# A minibinder for a putative Chitinophaga acetyltransferase

The binder covers the N-terminal strand of a putative Chitinophaga acetyltransferase, along with neighbouring loops and helices. All structures and binding effects described here come from computation, not measurement.

Target: MDKSFIIRTATNRDRDKIIDLVKRTLPEFNYVYAPDTYESDLANIEANYTRKGGTFEVIETFDSDIIGTVALQKADNNTCWLKKMYIDSNYRGLKLGDLLLKKALQKAVKLHFKEVCLQTARSMSAAINLFKKYGFVIKEEGDDITMSKKLL

Starting binder, 91 residues: MKEENKKEFEEIFAKFRKGDKKAREFLKKALSDDEEIKKILEKDDPSPAQKVKVPVRYLKKNYGMTDEKIQKYLVKVFDDVELIVDFKKLQ

Predicted starting complex, target first:
Amino acid sequence: MDKSFIIRTATNRDRDKIIDLVKRTLPEFNYVYAPDTYESDLANIEANYTRKGGTFEVIETFDSDIIGTVALQKADNNTCWLKKMYIDSNYRGLKLGDLLLKKALQKAVKLHFKEVCLQTARSMSAAINLFKKYGFVIKEEGDDITMSKKLL
Amino acid sequence: MKEENKKEFEEIFAKFRKGDKKAREFLKKALSDDEEIKKILEKDDPSPAQKVKVPVRYLKKNYGMTDEKIQKYLVKVFDDVELIVDFKKLQ
């Protein structure tokens, strides 16, 4: 099977497939899909990300499946938050996390941000190690960990 | 790939991506032996990934380009889409 992918910016046409990815991903971490709180931004991806100076990127297969996401939410002119990094578990072993993170960092530079921040649970050891690999450093520790990377 | 061929490719696929009917009909003829591409070209609203498959097959058929060269070239041509060809591993 040809496993070629594209990476592109999402539009609202992708909403249902993105929500489906989130729904099949969140139970692995004992989270419940919460469209009225944590996931309310997915109701209008363009309005909540792209039109506010951020971006929402997807990995799409040639079968039109969405198997990965990552978003940048603008905090101010210099800083964005990396959010919504979801990866279909059936596509592990292809380094999609590395791919998405590289794309997010490239987009952050293109959008003229100087710093990318993220927040993740302390228990997400694999994600934390991936972020460290790409130059993120821990800034605050508690139940959640805040990490950041300064961009050149 | 010759510069003349790059210009021709880029003009056809710029029009194709905008929905130009003449470009679509040209590509139907140029890739007429490719059943998967024929199905894509007959769709009213193919997905963004399906639209990228058409130029990939065109480059392979008409210029014999390898997957690696196609990936590298299309990054330069399509600024809103990045193709990652399948090698089972990305590194």

Initially, the binder's strand pairs with target Phe5 and Ile7, while its fourth helix lies over target Ile6 and Phe62. Each mutant is made from the working design, the best so far, and compared with it.

## The binder's first helix and strand

F9L replaces binder Phe9, a first-helix residue with no persistent target contact. Predicted binding is stronger, and the replacement enters the working design. Leu9 also stays off the target, but binder Val52 gains contact with target Phe62, and binder Glu36 nears the like-charged target Asp63. The benefit is presumably indirect.

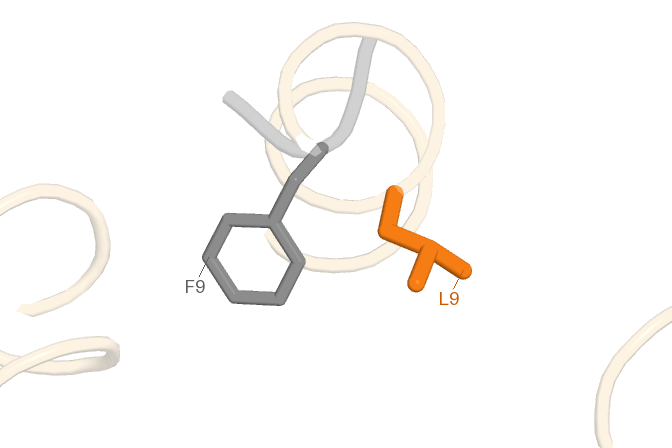
F9L, with no target residue near enough to draw; close-ups show old side chains in gray, new ones in orange and target residues in blue. Each close-up shows one of several predicted models, with close polar atoms joined by dashes; the description keeps to bonds found in a majority of the models.

V85S alters a binder strand residue that only grazes target Ser4. It is predicted to impair binding. The mutant cannot be placed reliably on the target; possibly the β-branched valine supports the strand's shape better than serine does.

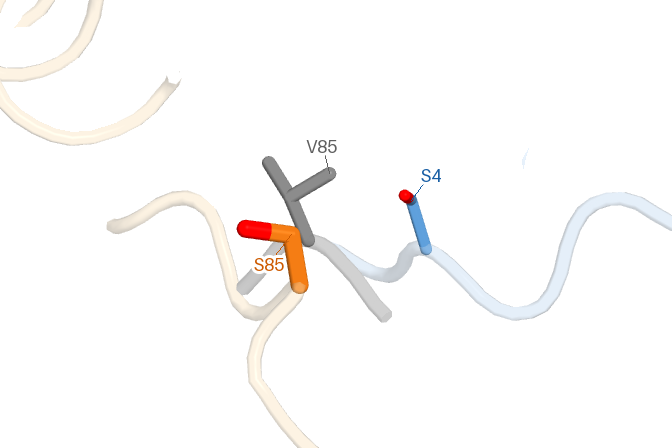
V85S beside target Ser4.

## The fourth helix and its preceding loop

Binder Ser47, in the loop, hydrogen-bonds to target Glu60 and Ser64. With S47F, predicted binding is much weaker. No dependable bound arrangement emerges, but phenylalanine lacks the hydroxyl and is probably too bulky for this polar spot.

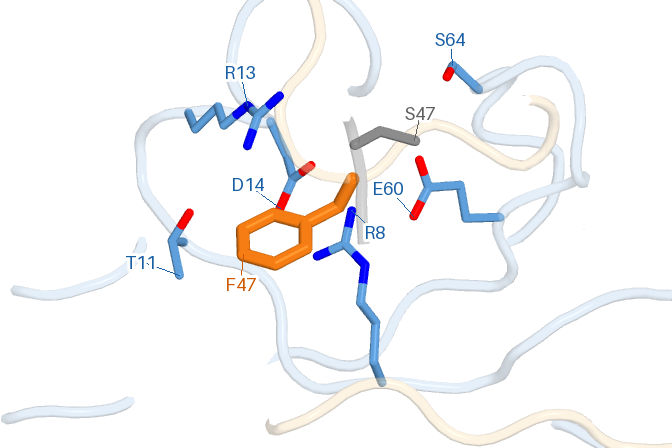
S47F laid onto the earlier design's pose, near target Arg8, Arg13, Glu60 and Ser64.

V52L lengthens a binder helix side chain that rests against target Ile6 and Phe62. Predicted binding weakens. The mutant's position on the target is uncertain, so crowding by the larger leucine is only a plausible explanation.

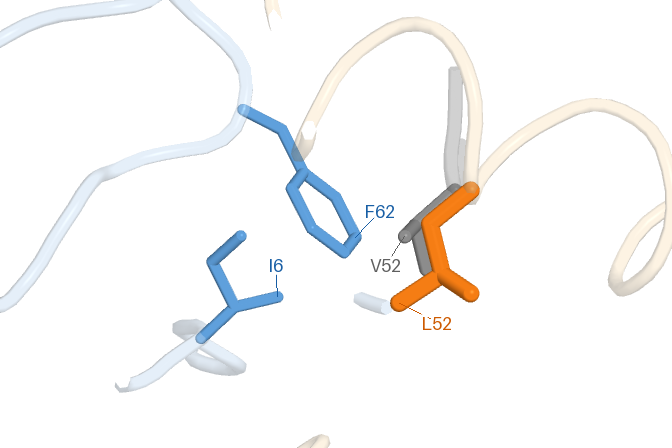
V52L with target Ile6 and Phe62.

## The paired strands and the fifth helix

L83E puts a charge in the binder's strand, where Leu83 touches target Phe62. The replacement is predicted to improve binding greatly and is carried forward. Glu83 lies against target Ile7 and Lys103, making a backbone hydrogen bond with the former and a salt bridge with the latter.

Binder Glu82 gives up its own bridge to Lys103 and nears target Glu57, while binder Ile84 loses its backbone bond to target Phe5. Binder Asp80 now pairs with the backbone of target Thr9, and binder Arg57 bridges to target Asp2. The strand appears to have shifted, so the gain likely reflects a new fit as well as complementary charge.

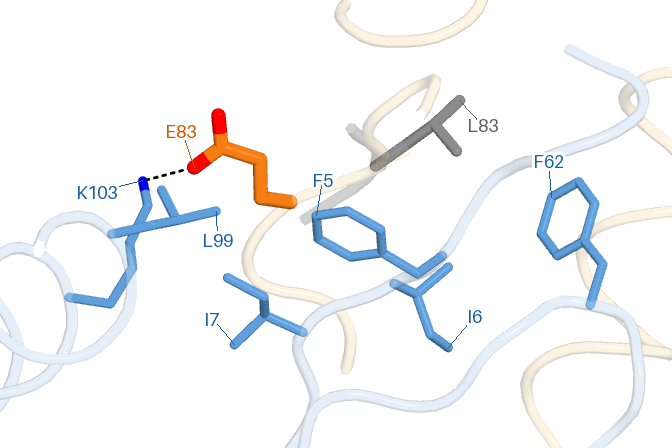
L83E among target Phe5, Ile6, Ile7, Phe62, Leu99 and Lys103.

In the binder's fifth helix, Y73L removes a tyrosine that makes no lasting target contact. Predicted binding is essentially unchanged, and Tyr73 stays. Leu73 is likewise uninvolved, which may explain the tolerance, although binder Glu83 loses its packing against target Ile7.

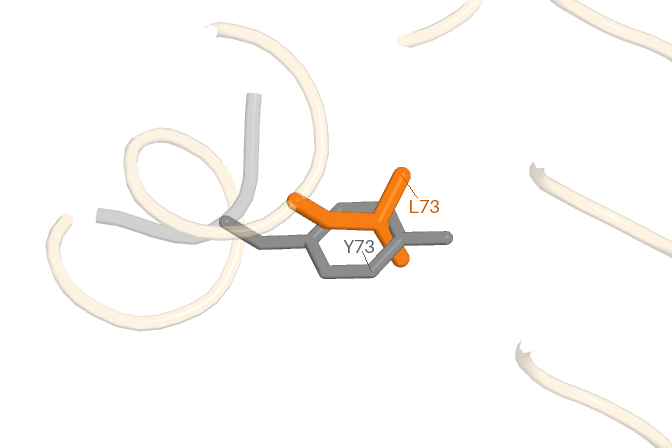
Y73L, with no target residue close enough to show.

## The two ends of the fourth helix

Binder Asp45, in the loop before the helix, holds target Arg13 through a salt bridge and a backbone hydrogen bond. D45A is predicted to impair binding severely. Ala45 keeps neither interaction, suggesting that the charge pair anchors this loop.

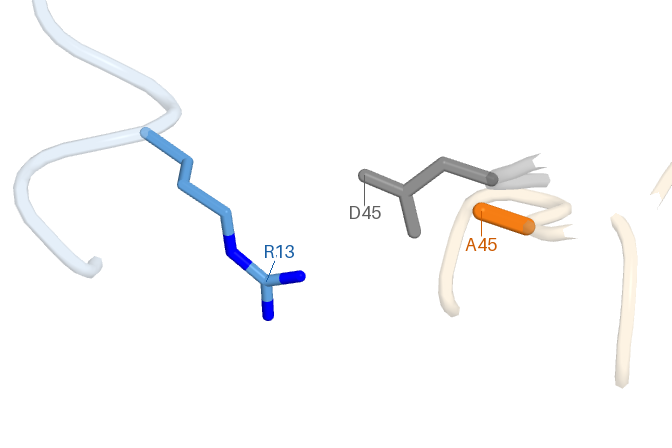
D45A opposite target Arg13.

K60D reverses the charge of binder Lys60, which merely brushes target Met1. Predicted binding hardly moves, and the mutant is set aside. Asp60 makes no consistent contact, while binder Gln71 reaches target Met1. Position 60 seems too peripheral for its charge to matter much.

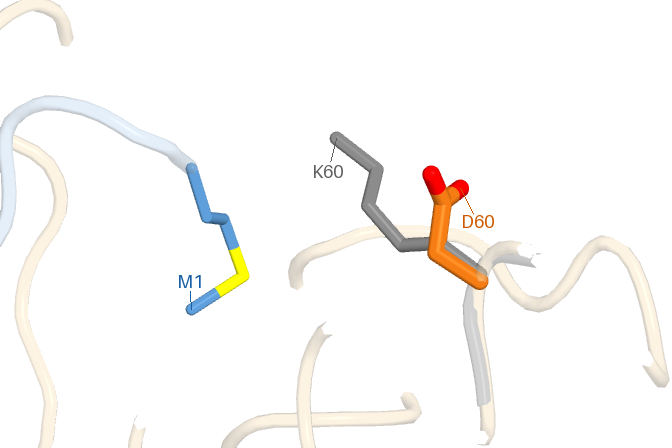
K60D near target Met1.

## The hydrophobic patches and the strand's edge

Binder Phe87, just past the strand, pairs its backbone with target Lys3 and nestles among target Lys3, Ser4, Phe5, Thr61, Ile67, Tyr91 and Leu94. F87H makes predicted binding far weaker. His87 touches only Lys3 and Leu94 and lacks the backbone bond. Further along, binder Asp80 loses its pairing and binder Glu82 changes partners. This largely hydrophobic pocket probably needs a large nonpolar ring to fill it.

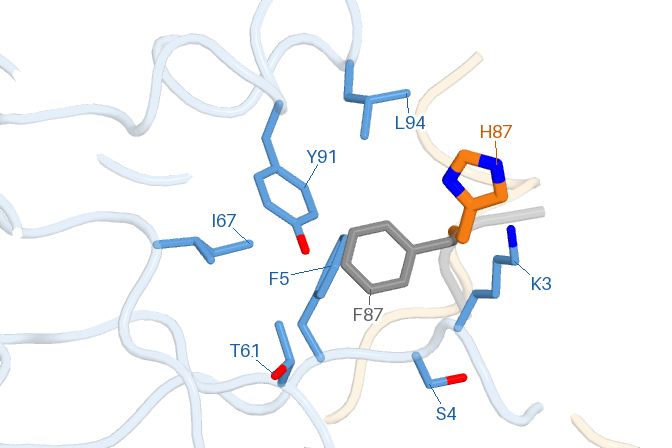
F87H with target Lys3, Phe5, Thr61, Ile67, Tyr91 and Leu94.

V52I adds a carbon to binder Val52, which contacts target Ile6 and Phe62. This is predicted to impair binding. Ile52 keeps Ile6 but loses Phe62. Binder Gln50 gains a hydrogen bond to the Phe62 backbone, but binder Val56 and Asp67 leave target Met1, and binder Val81 leaves Ile6. Together with V52L, this suggests little room beyond valine.

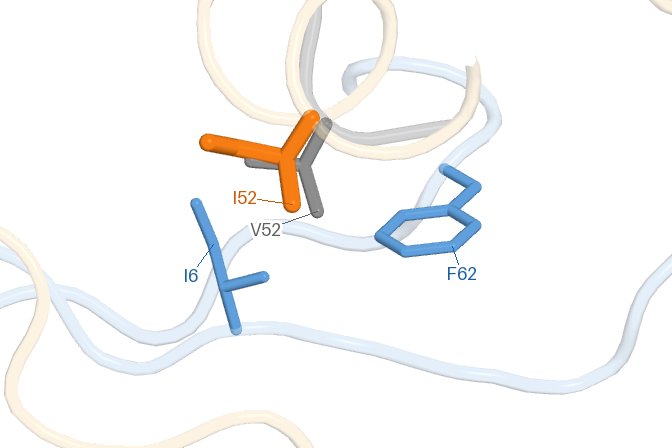
V52I against target Ile6 and Phe62.

E82S shortens binder Glu82, which meets target Ile7 through backbone and side chain, bridges to target Lys107 and Lys110, and sits near target Glu57. Weaker predicted binding follows. Ser82 retains only the backbone bond, so the lost salt bridges and packing apparently outweigh any relief from repulsion by Glu57.

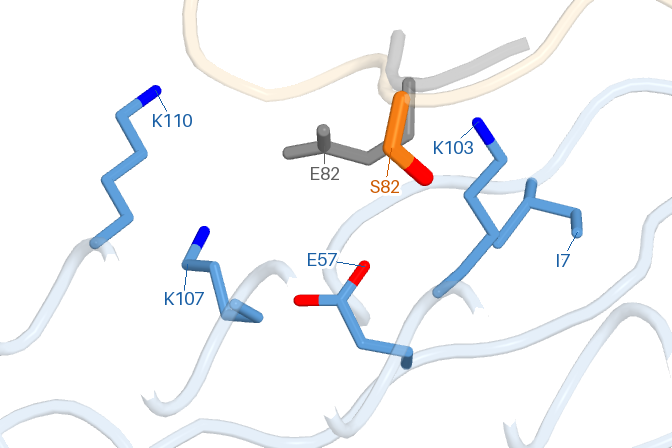
E82S with target Ile7, Glu57, Lys103, Lys107 and Lys110.

Binder Lys53 lies against target Phe62 from the fourth helix, and K53E reverses its charge. Predicted binding is much weaker. Glu53 still touches Phe62 and adds a hydrogen bond to target Ser4. Binder Glu36 and Ile40 also gain contacts, but the binder's Asp45 loses target Arg13, its Ser47 loses target Glu60, and its Ala49 loses Phe62. An acid near target Asp2 may displace the helix and its loop.

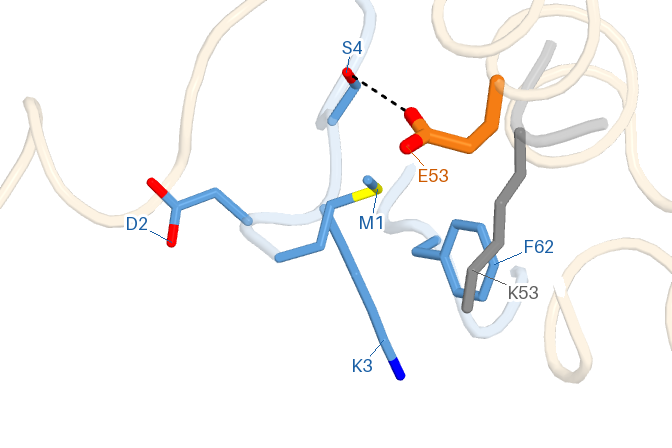
K53E near target Asp2, Lys3, Ser4 and Phe62.

F87P exchanges binder Phe87, seated in the pocket around target Phe5, Ile67 and Tyr91, for proline. A large impairment of binding is predicted. Pro87 reaches only target Lys3 and Phe5, and it has no amide hydrogen to donate to the target's backbone. New contacts from binder Val85 to target Ile7 and Leu99 seem unable to compensate. As with histidine, the pocket is probably left underfilled.

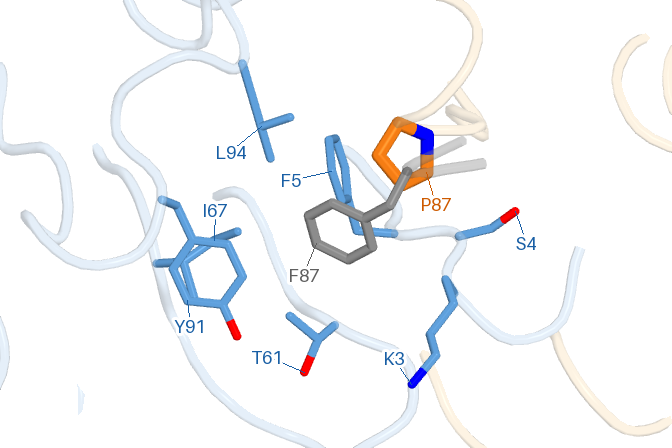
F87P with target Lys3, Phe5, Ile67, Tyr91 and Leu94.

## Along the fourth helix and the loop before the strand

P55A replaces a proline within the binder's fourth helix that has no regular target contact. It is predicted to improve binding and joins the working design. Ala55 does not engage the target either, but binder Val56 gains target Phe62 and binder Gln71 gains target Met1. Meanwhile, binder Asp80 loses its backbone bond to target Thr9, and binder Glu82 its bridge to target Lys110. Alanine restores a backbone hydrogen-bond donor, which may make the helix more regular.

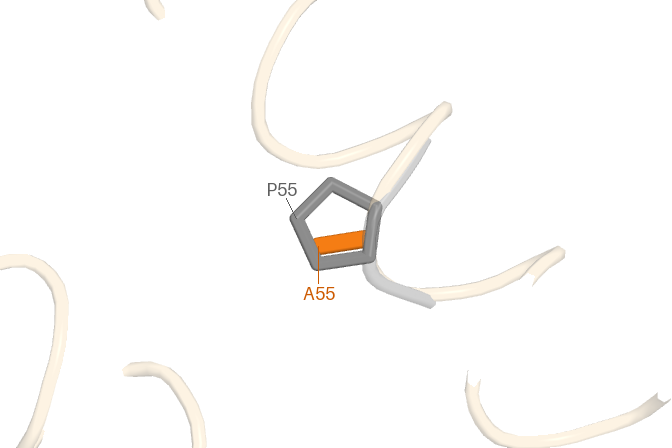
P55A, with no target residue within drawing range.

D80E extends binder Asp80, a loop residue that now only skims target Arg8 and Thr9. Predicted binding stays about level, so aspartate is retained. Glu80 lightly touches the same residues and target Ile7, and the extra reach appears to add nothing firm.

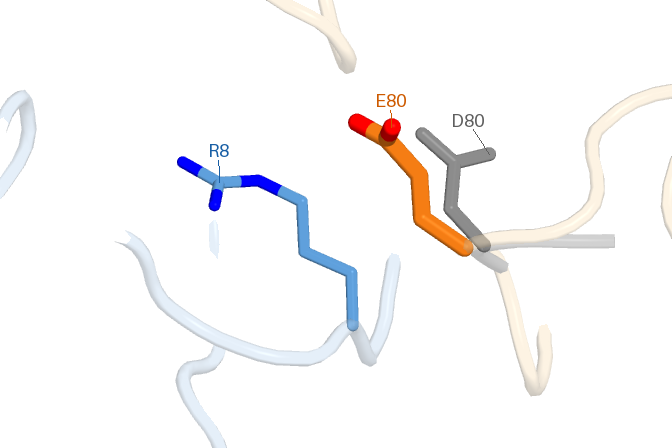
D80E beside target Arg8.

At the start of the binder's fourth helix, P48R replaces a proline resting on target Arg8. Predicted binding is weaker. Arg48 contacts target Ile6 as well as Arg8, while binder Glu83 loses its packing against target Ile7. Likely costs are a positive charge beside Arg8 and the loss of proline, which often suits a helix's first turn.

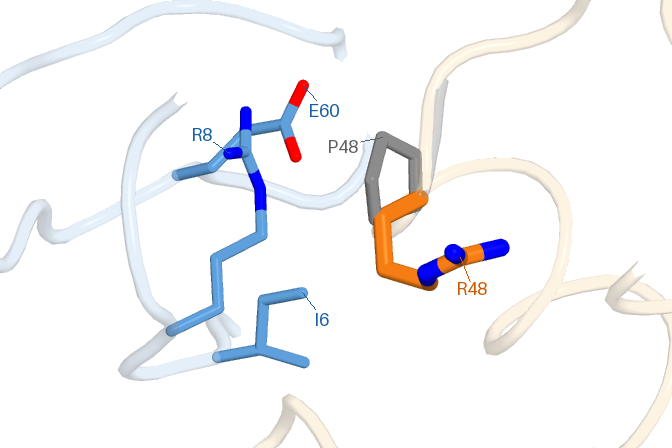
P48R with target Ile6, Arg8 and Glu60.

## What the target wants

The best design carries F9L/P55A/L83E. Its predicted binding is much stronger than the starting binder's, and its interface is modelled with confidence.

Final binder: MKEENKKELEEIFAKFRKGDKKAREFLKKALSDDEEIKKILEKDDPSPAQKVKVAVRYLKKNYGMTDEKIQKYLVKVFDDVEEIVDFKKLQ

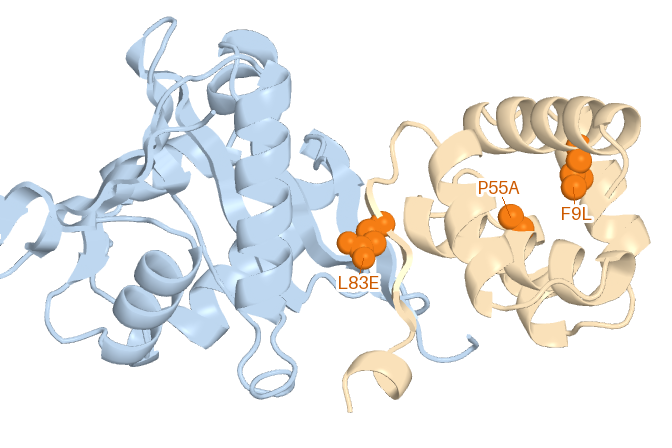
The final complex, with the target in pale blue, the binder in pale orange and the replaced side chains as orange spheres.

The predictions favor a binder strand paired with the target's N-terminal strand, with binder glutamates at 82 and 83 facing target Lys107 and Lys103. Valine is preferred to serine at binder position 85, and phenylalanine at 87 fills the pocket around target Phe5, Ile67, Tyr91 and Leu94. In the binder's loop, they favor an acid at 45 for target Arg13 and a small hydroxyl side chain at 47 for target Glu60 and Ser64.

The binder's fourth helix does best with Pro48 against target Arg8, a compact Val52 over target Ile6 and Phe62, Lys53 beside Phe62, and alanine at 55. Leu9 appears to help indirectly, while binder positions 60, 73 and 80 tolerate the replacements tried. The predictions argue against extra bulk at binder positions 47 and 52, arginine at 48, an acid at 53, removing the acid at 45 or 82, and a smaller or more polar residue at 87.